# Tuning an antibody against a bacterial cupin

The target is a bacterial cupin type-2 domain-containing protein.

Target sequence: MQFSCQEVNHCMIHFNDSERPFKEGDCGPKYLGSDSHSEWGVLVLKPGQGSRLYGRHFHKVVAETFYILEGSVHFWIEGKEFEGRVGDIVTVEPHEKHWLENRGDGDFRAVFIKVPFDPTDRHPF

Starting antibody Fv, with each chain numbered sequentially: VH: EVQLVESGGGLVQPGGSLRLSCAASGFSIGDDYMHWVRQAPGKGLEWVAATNVQSEFKTYADSVKGRFTISADTSKNTAYLQMNSLRAEDTAVYYCARWEHPDDGIKFYWGQGTLVTVSS VL: DIQMTQSPSSLSASVGDRVTITCRASQSISYSVAWYQQKPGKAPKLLIYSADTRASGVPSRFSGSRSGTDFTLTISSLQPEDFATYYCQQLFFPQTFGQGTKVEIK

Predicted complex (target, then binder):
């Protein structure tokens, strides 16, 4: 017996992220997927861009993981600072204040993954 | 100005079908989560369904799963709730609601509601 | 599904009273709770999110708190415009509301 994915309300999804717009302009976060437990996408920062001035925040519930695909970025997490590079995995835990800044010469690109899914969980500082 | 206007409510017999619309203005429905929440007369709030069109995410309350389908048409900036196999217990005011993504601030927007009555 | 058990179902109070409404989640949901106020014939209005963060424009007499799976909405000094029905909501999918608390004038 064969069930269609529509009958069980669960169909495969396939697209390229270039087919979807950024939230604003041509950089910043692009939310690409979610389910009942998680939310994910890509983050692109051009040279000089970041969240140091207007995007500093923490989460009360969500852990956020970055997997770096292109370029480099400066991390600030609870007073610790370091440079992230291609292949690095950085997880920011709940209650950790953080911001990022692309201090390199090229675009920074990373996958971001937020778990669990809480659509209200952003607290600026 | 963000506005949500529900329409499509009415009287329907048990087992029937109805499609609700939520026309949005002041934002693109592809950017945020859209919700349906219902309230039976004299009763409390019940979350029904949510969607984000860009991520193709859809989720439903167990009470409506398999009978209701949430969808959207970005060209008309309108979300929909297709309600099939309606039961008397589906009688309620149906609100659509927009949940602004937290990267943009935390704001919830609600429509005025549309009444669905399921009765013989 | 995660159940939210809200109490009391109703209460009578006078202007100036301290009012406390509670919700208990059937399992851990961390801070993922919102509180709403609803007046008859109107859509709900967000008061509190993330269990204890006041929404913009909400008077400071409203506060939220969390202890484990127990969540509390407090109105420190009830005003005439606060007579309404209040709901908690857990924010993991599928979302659920508490059954509501009607706050009536004594």
């Amino acid at each position: 017996m064969q069930f269609s994915c529509q009958e069980v309300n669960h169909c495969m999804i396939h697209f390229n992220d270039s087919e979807r717009p950024f939230k604003e302009g041509d950089c910043g976060p692009k939310y690409l997927g979610s389910d009942s437990h998680s939310e994910w996408g890509v983050l692109v920062l051009k040279p000089g861009q970041g969240s140091r001035l207007y995007g500093r925040h923490f989460h009360k519930v969500v852990a956020e993981t970055f997997y770096i695909l292109e370029g480099s970025v400066h991390f600030w997490i609870e007073g610790k600072e370091f440079e992230g590079r291609v292949g690095d995995i950085v997880t920011v835990e709940p209650h950790e204040k953080h911001w990022l800044e692309n201090r390199g010469d090229g675009d920074f690109r990373a996958v971001f993954i937020k778990v669990p899914f809480d659509p209200t969980d952003r607290h600026p500082f | 100005e963000v506005q949500l206007v529900e329409s499509g409510g009415g009287l329907v017999q048990p087992g029937g079908s109805l499609r609700l619309s939520c026309a949005a203005s002041g934002f693109s429905i592809g950017d945020d989560y859209m919700h349906w929440v219902r309230q039976a007369p004299g009763k409390g709030l019940e979350w029904v369904a949510a969607t984000n069109v860009q991520s193709e995410f859809k989720t439903y309350a167990d009470s409506v799963k398999g009978r209701f389908t949430i969808s959207a048409d970005t060209s008309k900036n309108t979300a929909y709730l297709q309600m099939n196999s309606l039961r008397a217990e589906d009688t309620a005011v149906y609100y659509c609601a927009r949940w602004e993504h937290p990267d943009d601030g935390i704001k919830f927007y609600w429509g005025q509601g549309t009444l669905v009555t399921v009765s013989s | 599904d995660i159940q939210m058990t809200q109490s009391p179902s109703s209460l009578s109070a006078s202007v100036g009273d301290r009012v406390t409404i509670t919700c208990r989640a059937s399992q851990s949901i961390s801070y993922s709770v919102a509180w709403y106020q609803q007046k008859p014939g109107k859509a709900p209005k967000l008061l509190i999110y993330s269990a204890d963060t006041r929404a913009s424009g909400v008077p400071s007499r409203f506060s939220g708190s969390r202890s484990g799976t127990d969540f509390t909405l407090t109105i420190s000094s009830l005003q005439p415009e606060d007579f309404a029905t209040y709901y908690c909501q857990q924010l993991f999918f599928p979302q659920t509301f508490g059954q509501g608390t009607k706050v009536e004038i004594k």

Every structure and binding effect here is inferred by computation, not observed in an experiment.

## Variant 1

Q: Do the heavy mutations D to G at position 32, F to I at 57, H to K at 101 and P to V at 102 enhance affinity over the starting design, our first reference?

A: No, predicted affinity is greatly diminished, and the reference stays. The variant cannot be placed reliably, so its contacts are unknown. In the reference, heavy D32 forms a salt bridge with target K23, which heavy H101 also touches. Removing the acid and adding a lysine could create repulsion, though any of the four mutations may contribute.

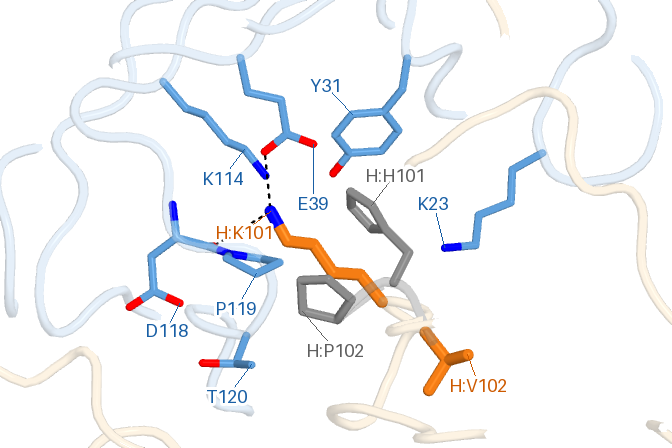
Heavy H to K at 101 and P to V at 102, with old side chains gray, new ones orange, and target residues including K23, E39 and P119 blue. These views use one predicted model apiece and draw its polar contacts as dashes; the discussion ignores those that don't recur across predictions.

## Variant 2

Q: Consider heavy D to E at position 32, with light L to N at 91 and F to Y at 93. Do they raise, lower or preserve binding?

A: They lower predicted binding and are dropped. Heavy E32 and light Y93 keep their predecessors' contacts. However, light N91 only grazes target T120, where leucine sat snugly, and heavy S55 loses its hydrogen bond to target S34.

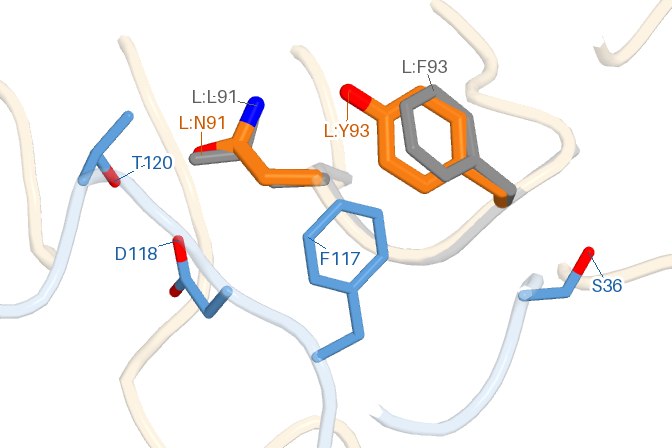
Light F to Y at 93 and L to N at 91, with target S36, F117 and T120.

## Variant 3

Q: Is a variant with heavy D to E at position 32, heavy W to F at 99 and light Y to W at 31 likely to gain or lose affinity?

A: It is predicted to lose affinity, so the reference stands. Heavy E32 retains the salt bridge to target K23, and light W31 adds contact with target V61. The smaller heavy F99 loses tryptophan's contacts with target P119 and T120, a possible cost in this combination.

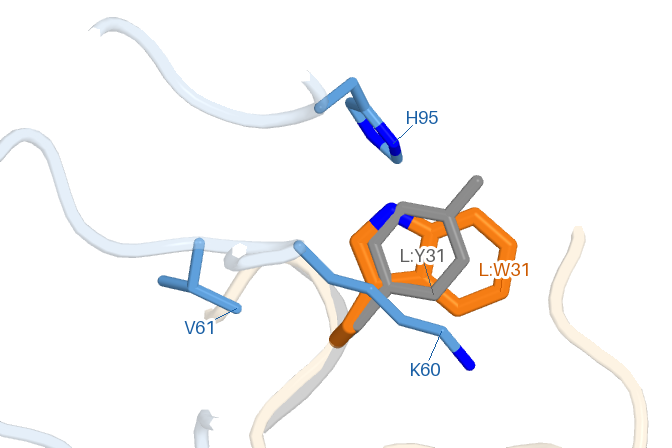
Light Y to W at 31, with target K60, V61 and H95.

## Variant 4

Q: Would heavy Y to N at position 33, S to V at 55 and E to D at 56, plus light S to Y at 50, help or hurt?

A: They hurt predicted binding badly and are discarded. No dependable structure emerges. In the reference, heavy Y33, heavy S55 and light S50 hydrogen-bond to target E39, S34 and H123 respectively, so replacing them together may remove too much polar support.

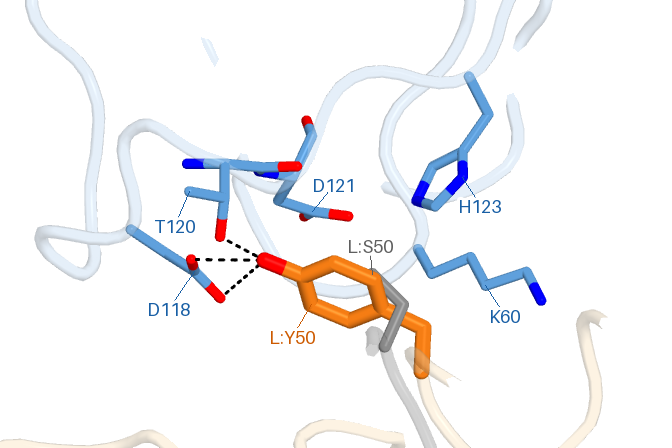
Light S to Y at 50, with target K60, D118 and H123.

## Variant 5

Q: Do heavy P to F at position 102, heavy D to N at 103 and light Y to F at 49 enhance affinity?

A: No, modelled affinity is diminished, and none is kept. Neutral heavy N103 loses aspartate's salt bridge to target R122 and hydrogen bond to target Y31. Heavy F102 gives up proline's contacts with target P119 and T120. Closer packing of light framework F49 against target T120 and H123 apparently cannot compensate.

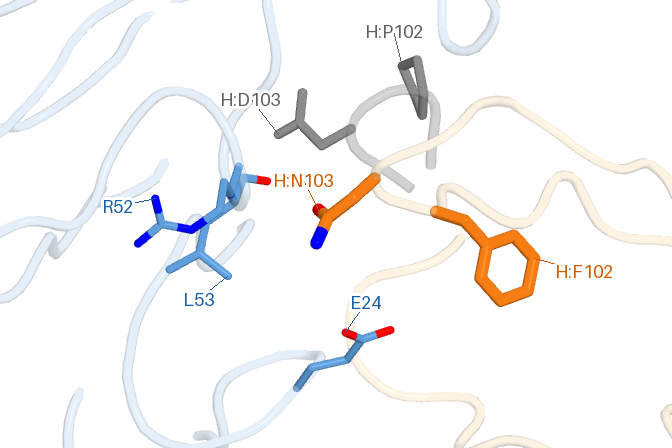
Heavy D to N at 103 and P to F at 102, with the old binder overlaid on the new pose and target E24, R52 and L53 drawn.

## Variant 6

Q: Consider heavy G to Y at position 30, D to F at 31 and N to R at 52. What happens to binding?

A: Predicted binding rises, making this the new reference. All three positions previously had little or no target contact. Now heavy Y30 rests on target P21, and heavy F31 lies against target F22 and K23. Heavy R52 meets target Y31 and forms a salt bridge with target E39. Added buried surface and charge pairing plausibly both help.

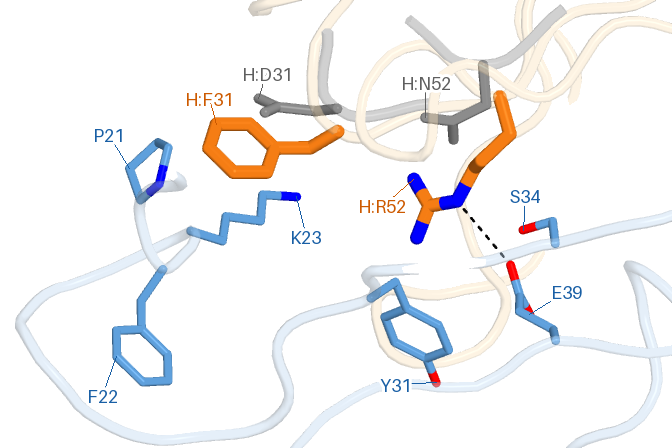
Heavy D to F at 31 and N to R at 52, with target F22, K23, Y31 and E39.

## Variant 7

Q: Is affinity likely to rise or fall with heavy F to I at position 31 and F to L at 57, plus light Y to F at 31 and D to P at 52?

A: It is expected to fall sharply, so the reference holds. Without a trustworthy model, only the old contacts offer clues. The mutations remove the heavy F31 ring from target F22 and K23, and eliminate light D52's salt bridge to target K60. Proline might also distort that light-chain loop.

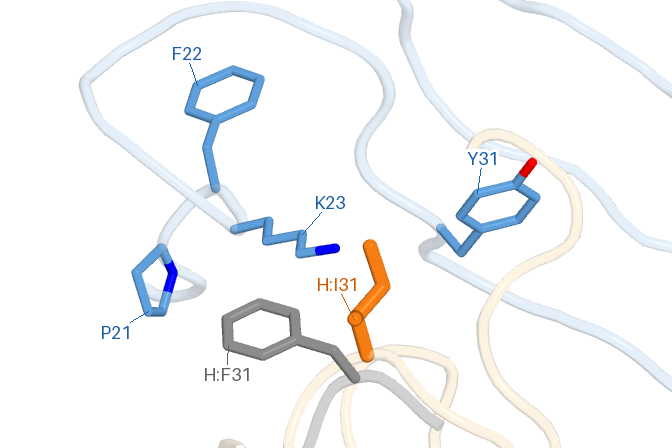
Heavy F to I at 31, with target P21, F22 and K23.

## Variant 8

Q: Would heavy E to V at position 56, W to F at 99 and P to L at 102 help or hurt the interaction?

A: They are predicted to help, and this becomes the reference. Heavy V56 gives up a salt bridge to target R20, and heavy L102 makes no lasting contact. But heavy F99, unlike in variant 3, lies against target P119 and T120. Heavy Y33 also reaches target P119, while heavy S55 gains a backbone hydrogen bond with target S34. This adjusted fit may outweigh the losses.

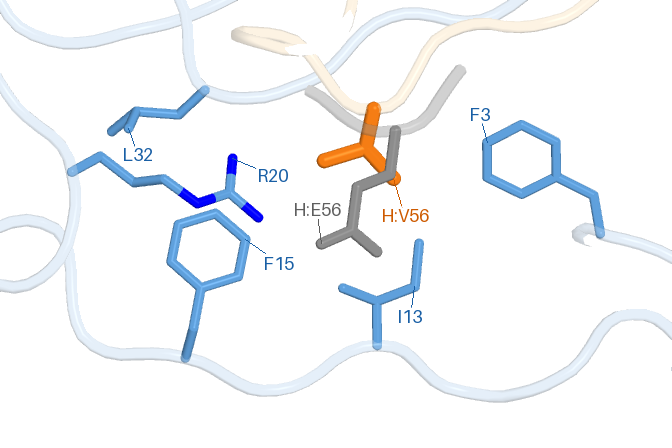
Heavy E to V at 56, with target I13, F15 and R20.

## Variant 9

Q: Do heavy R to I at position 52, F to K at 99 and D to S at 103, plus light F to T at 93, enhance affinity?

A: No, computed affinity is diminished, and the reference remains. Target E39 loses both its salt bridge with heavy R52 and its hydrogen bond with heavy Y33. Charged heavy K99 merely brushes target T120, apparently a poor substitute for a ring. Light T93 no longer reaches target F117, though heavy I52 now does.

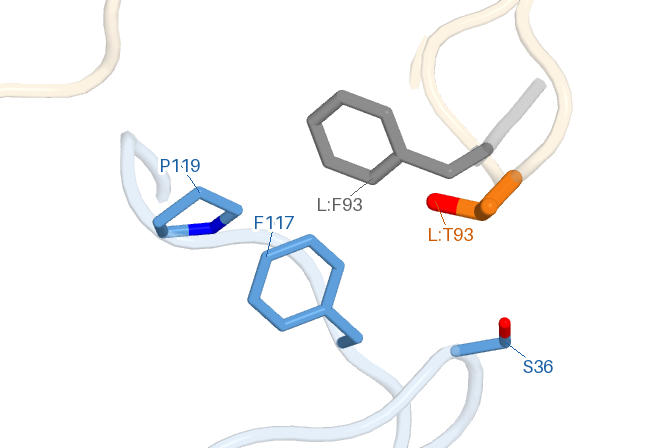
Light F to T at 93, with target S36, F117 and P119.

## Variant 10

Q: Consider heavy V to D at position 56 and H to F at 101, with light L to N at 91 and F to Y at 93. Do they raise, lower or preserve binding?

A: They raise predicted binding, and all four enter the reference. Heavy D56 restores the salt bridge to target R20, while heavy F101 keeps histidine's packing against target T120 and R122. The light mutations alter their own contacts little. They also appeared in the weaker variant 2, suggesting that context matters.

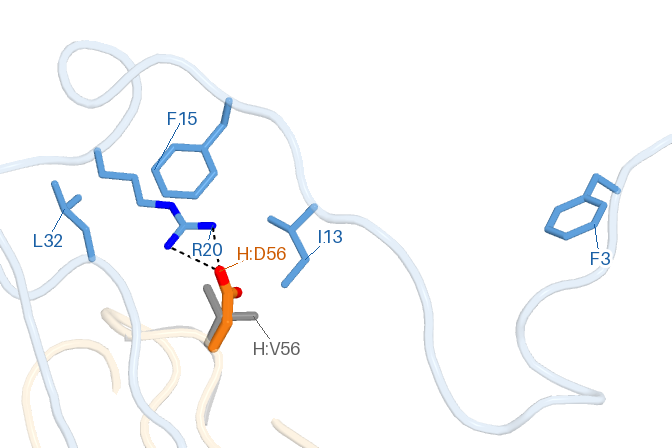
Heavy V to D at 56, with target F15, R20 and L32.

## Variant 11

Q: Is a variant with heavy V to Y at position 53, heavy F to Y at 101 and light S to R at 32 likely to gain or lose affinity?

A: It is predicted to lose affinity and is set aside. Light R32 forms a salt bridge with target D118, heavy Y101 hydrogen-bonds to the backbone of target P119, and heavy Y53 stays unengaged. However, light S30 and F92 lose target V61, and heavy R98 approaches the like-charged target K23. These indirect costs may outweigh the new bonds.

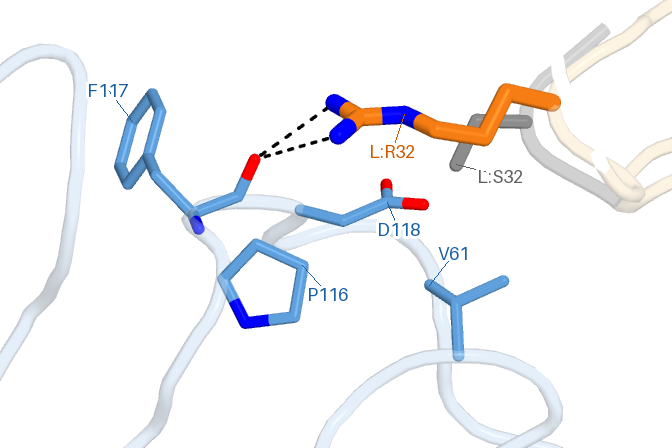
Light S to R at 32, with target V61, F117 and D118.

## Variant 12

Q: Would heavy S to G at position 55, D to G at 56 and F to L at 57, plus light S to K at 30, help or hurt?

A: Neither, really: predicted binding is comparable, and the reference stays. The salt bridge to target R20 disappears, but heavy G55 keeps the backbone bond to target S34, which needs no side chain. Heavy L57 and light K30 preserve the earlier packing, perhaps explaining the tolerance.

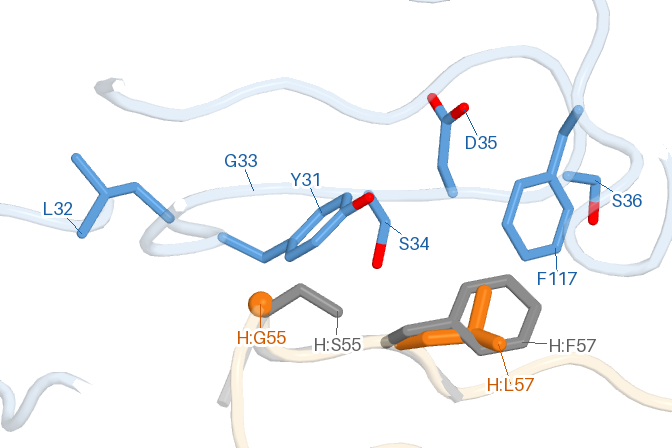
Heavy F to L at 57 and S to G at 55, with target S34, D35 and F117.

## Variant 13

Q: Do heavy S to D at position 55, heavy T to P at 59 and light S to V at 32 enhance affinity?

A: No, predicted affinity is diminished, so none carries forward. Heavy D55 sits near target E39, where like charges probably repel, and heavy Y33 loses its bond to that glutamate. Lacking hydroxyls, heavy P59 and light V32 forfeit hydrogen bonds to target S36 and D118 respectively.

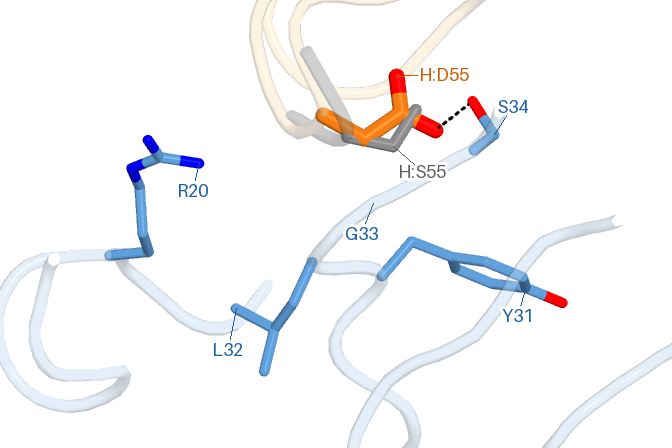
Heavy S to D at 55, with target L32, G33 and S34.

## Variant 14

Q: Consider heavy Y to R at position 30, F to Y at 57 and T to N at 59, with light Y to S at 49. How does binding respond?

A: Modelled binding drops, leaving the reference unchanged. Heavy R30 and Y57 maintain the old packing, but heavy N59 loses the hydrogen bond to target S36, and small light S49 falls short of target H123. Heavy S55 and D56 also lose their bonds to target S34 and R20. These losses may add up.

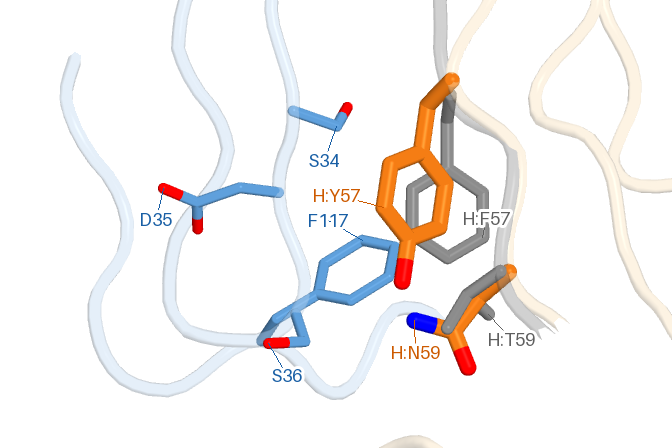
Heavy F to Y at 57 and T to N at 59, with target S34, S36 and F117.

## What this target wants

The best design is variant 10, which includes the changes from variants 6 and 8 except that D replaces V at heavy 56. It is predicted to bind far better than the start.

Final sequence: VH: EVQLVESGGGLVQPGGSLRLSCAASGFSIYFDYMHWVRQAPGKGLEWVAATRVQSDFKTYADSVKGRFTISADTSKNTAYLQMNSLRAEDTAVYYCARFEFLDDGIKFYWGQGTLVTVSS VL: DIQMTQSPSSLSASVGDRVTITCRASQSISYSVAWYQQKPGKAPKLLIYSADTRASGVPSRFSGSRSGTDFTLTISSLQPEDFATYYCQQNFYPQTFGQGTKVEIK

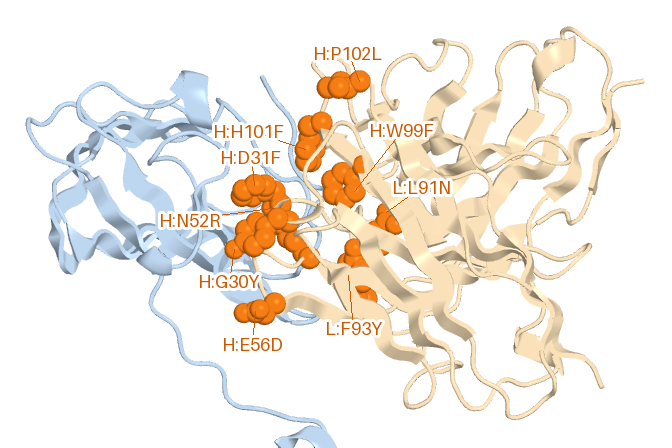
The final complex, with the target pale blue, the binder pale orange and side chains that differ from the start as orange spheres.

Because mutations always came in groups, the preferences of single positions are inferences.

On the heavy chain, the predictions favor aromatics at 30 and 31 to cover target P21 through K23, and Y33 with R52 to engage target E39. They favor rings at 99 and 101 against target P119, T120 and R122. Along target S34 through S36, they prefer a small neutral residue at heavy 55, a hydrophobic one at 57 and threonine at 59. An acid at heavy 56 suits target R20 but appears dispensable.

On the light chain, they favor Y31, S50, D52 and T53 around target K60, and a small hydrogen-bonding serine at 32 facing target D118. Aromatics at light 49, 92 and 93 cover target H123, V61 and F117 respectively.

The predictions disfavor combinations that put like charges near target E39 or K23, strip target E39 of its partners, or gain a salt bridge at the expense of neighboring packing.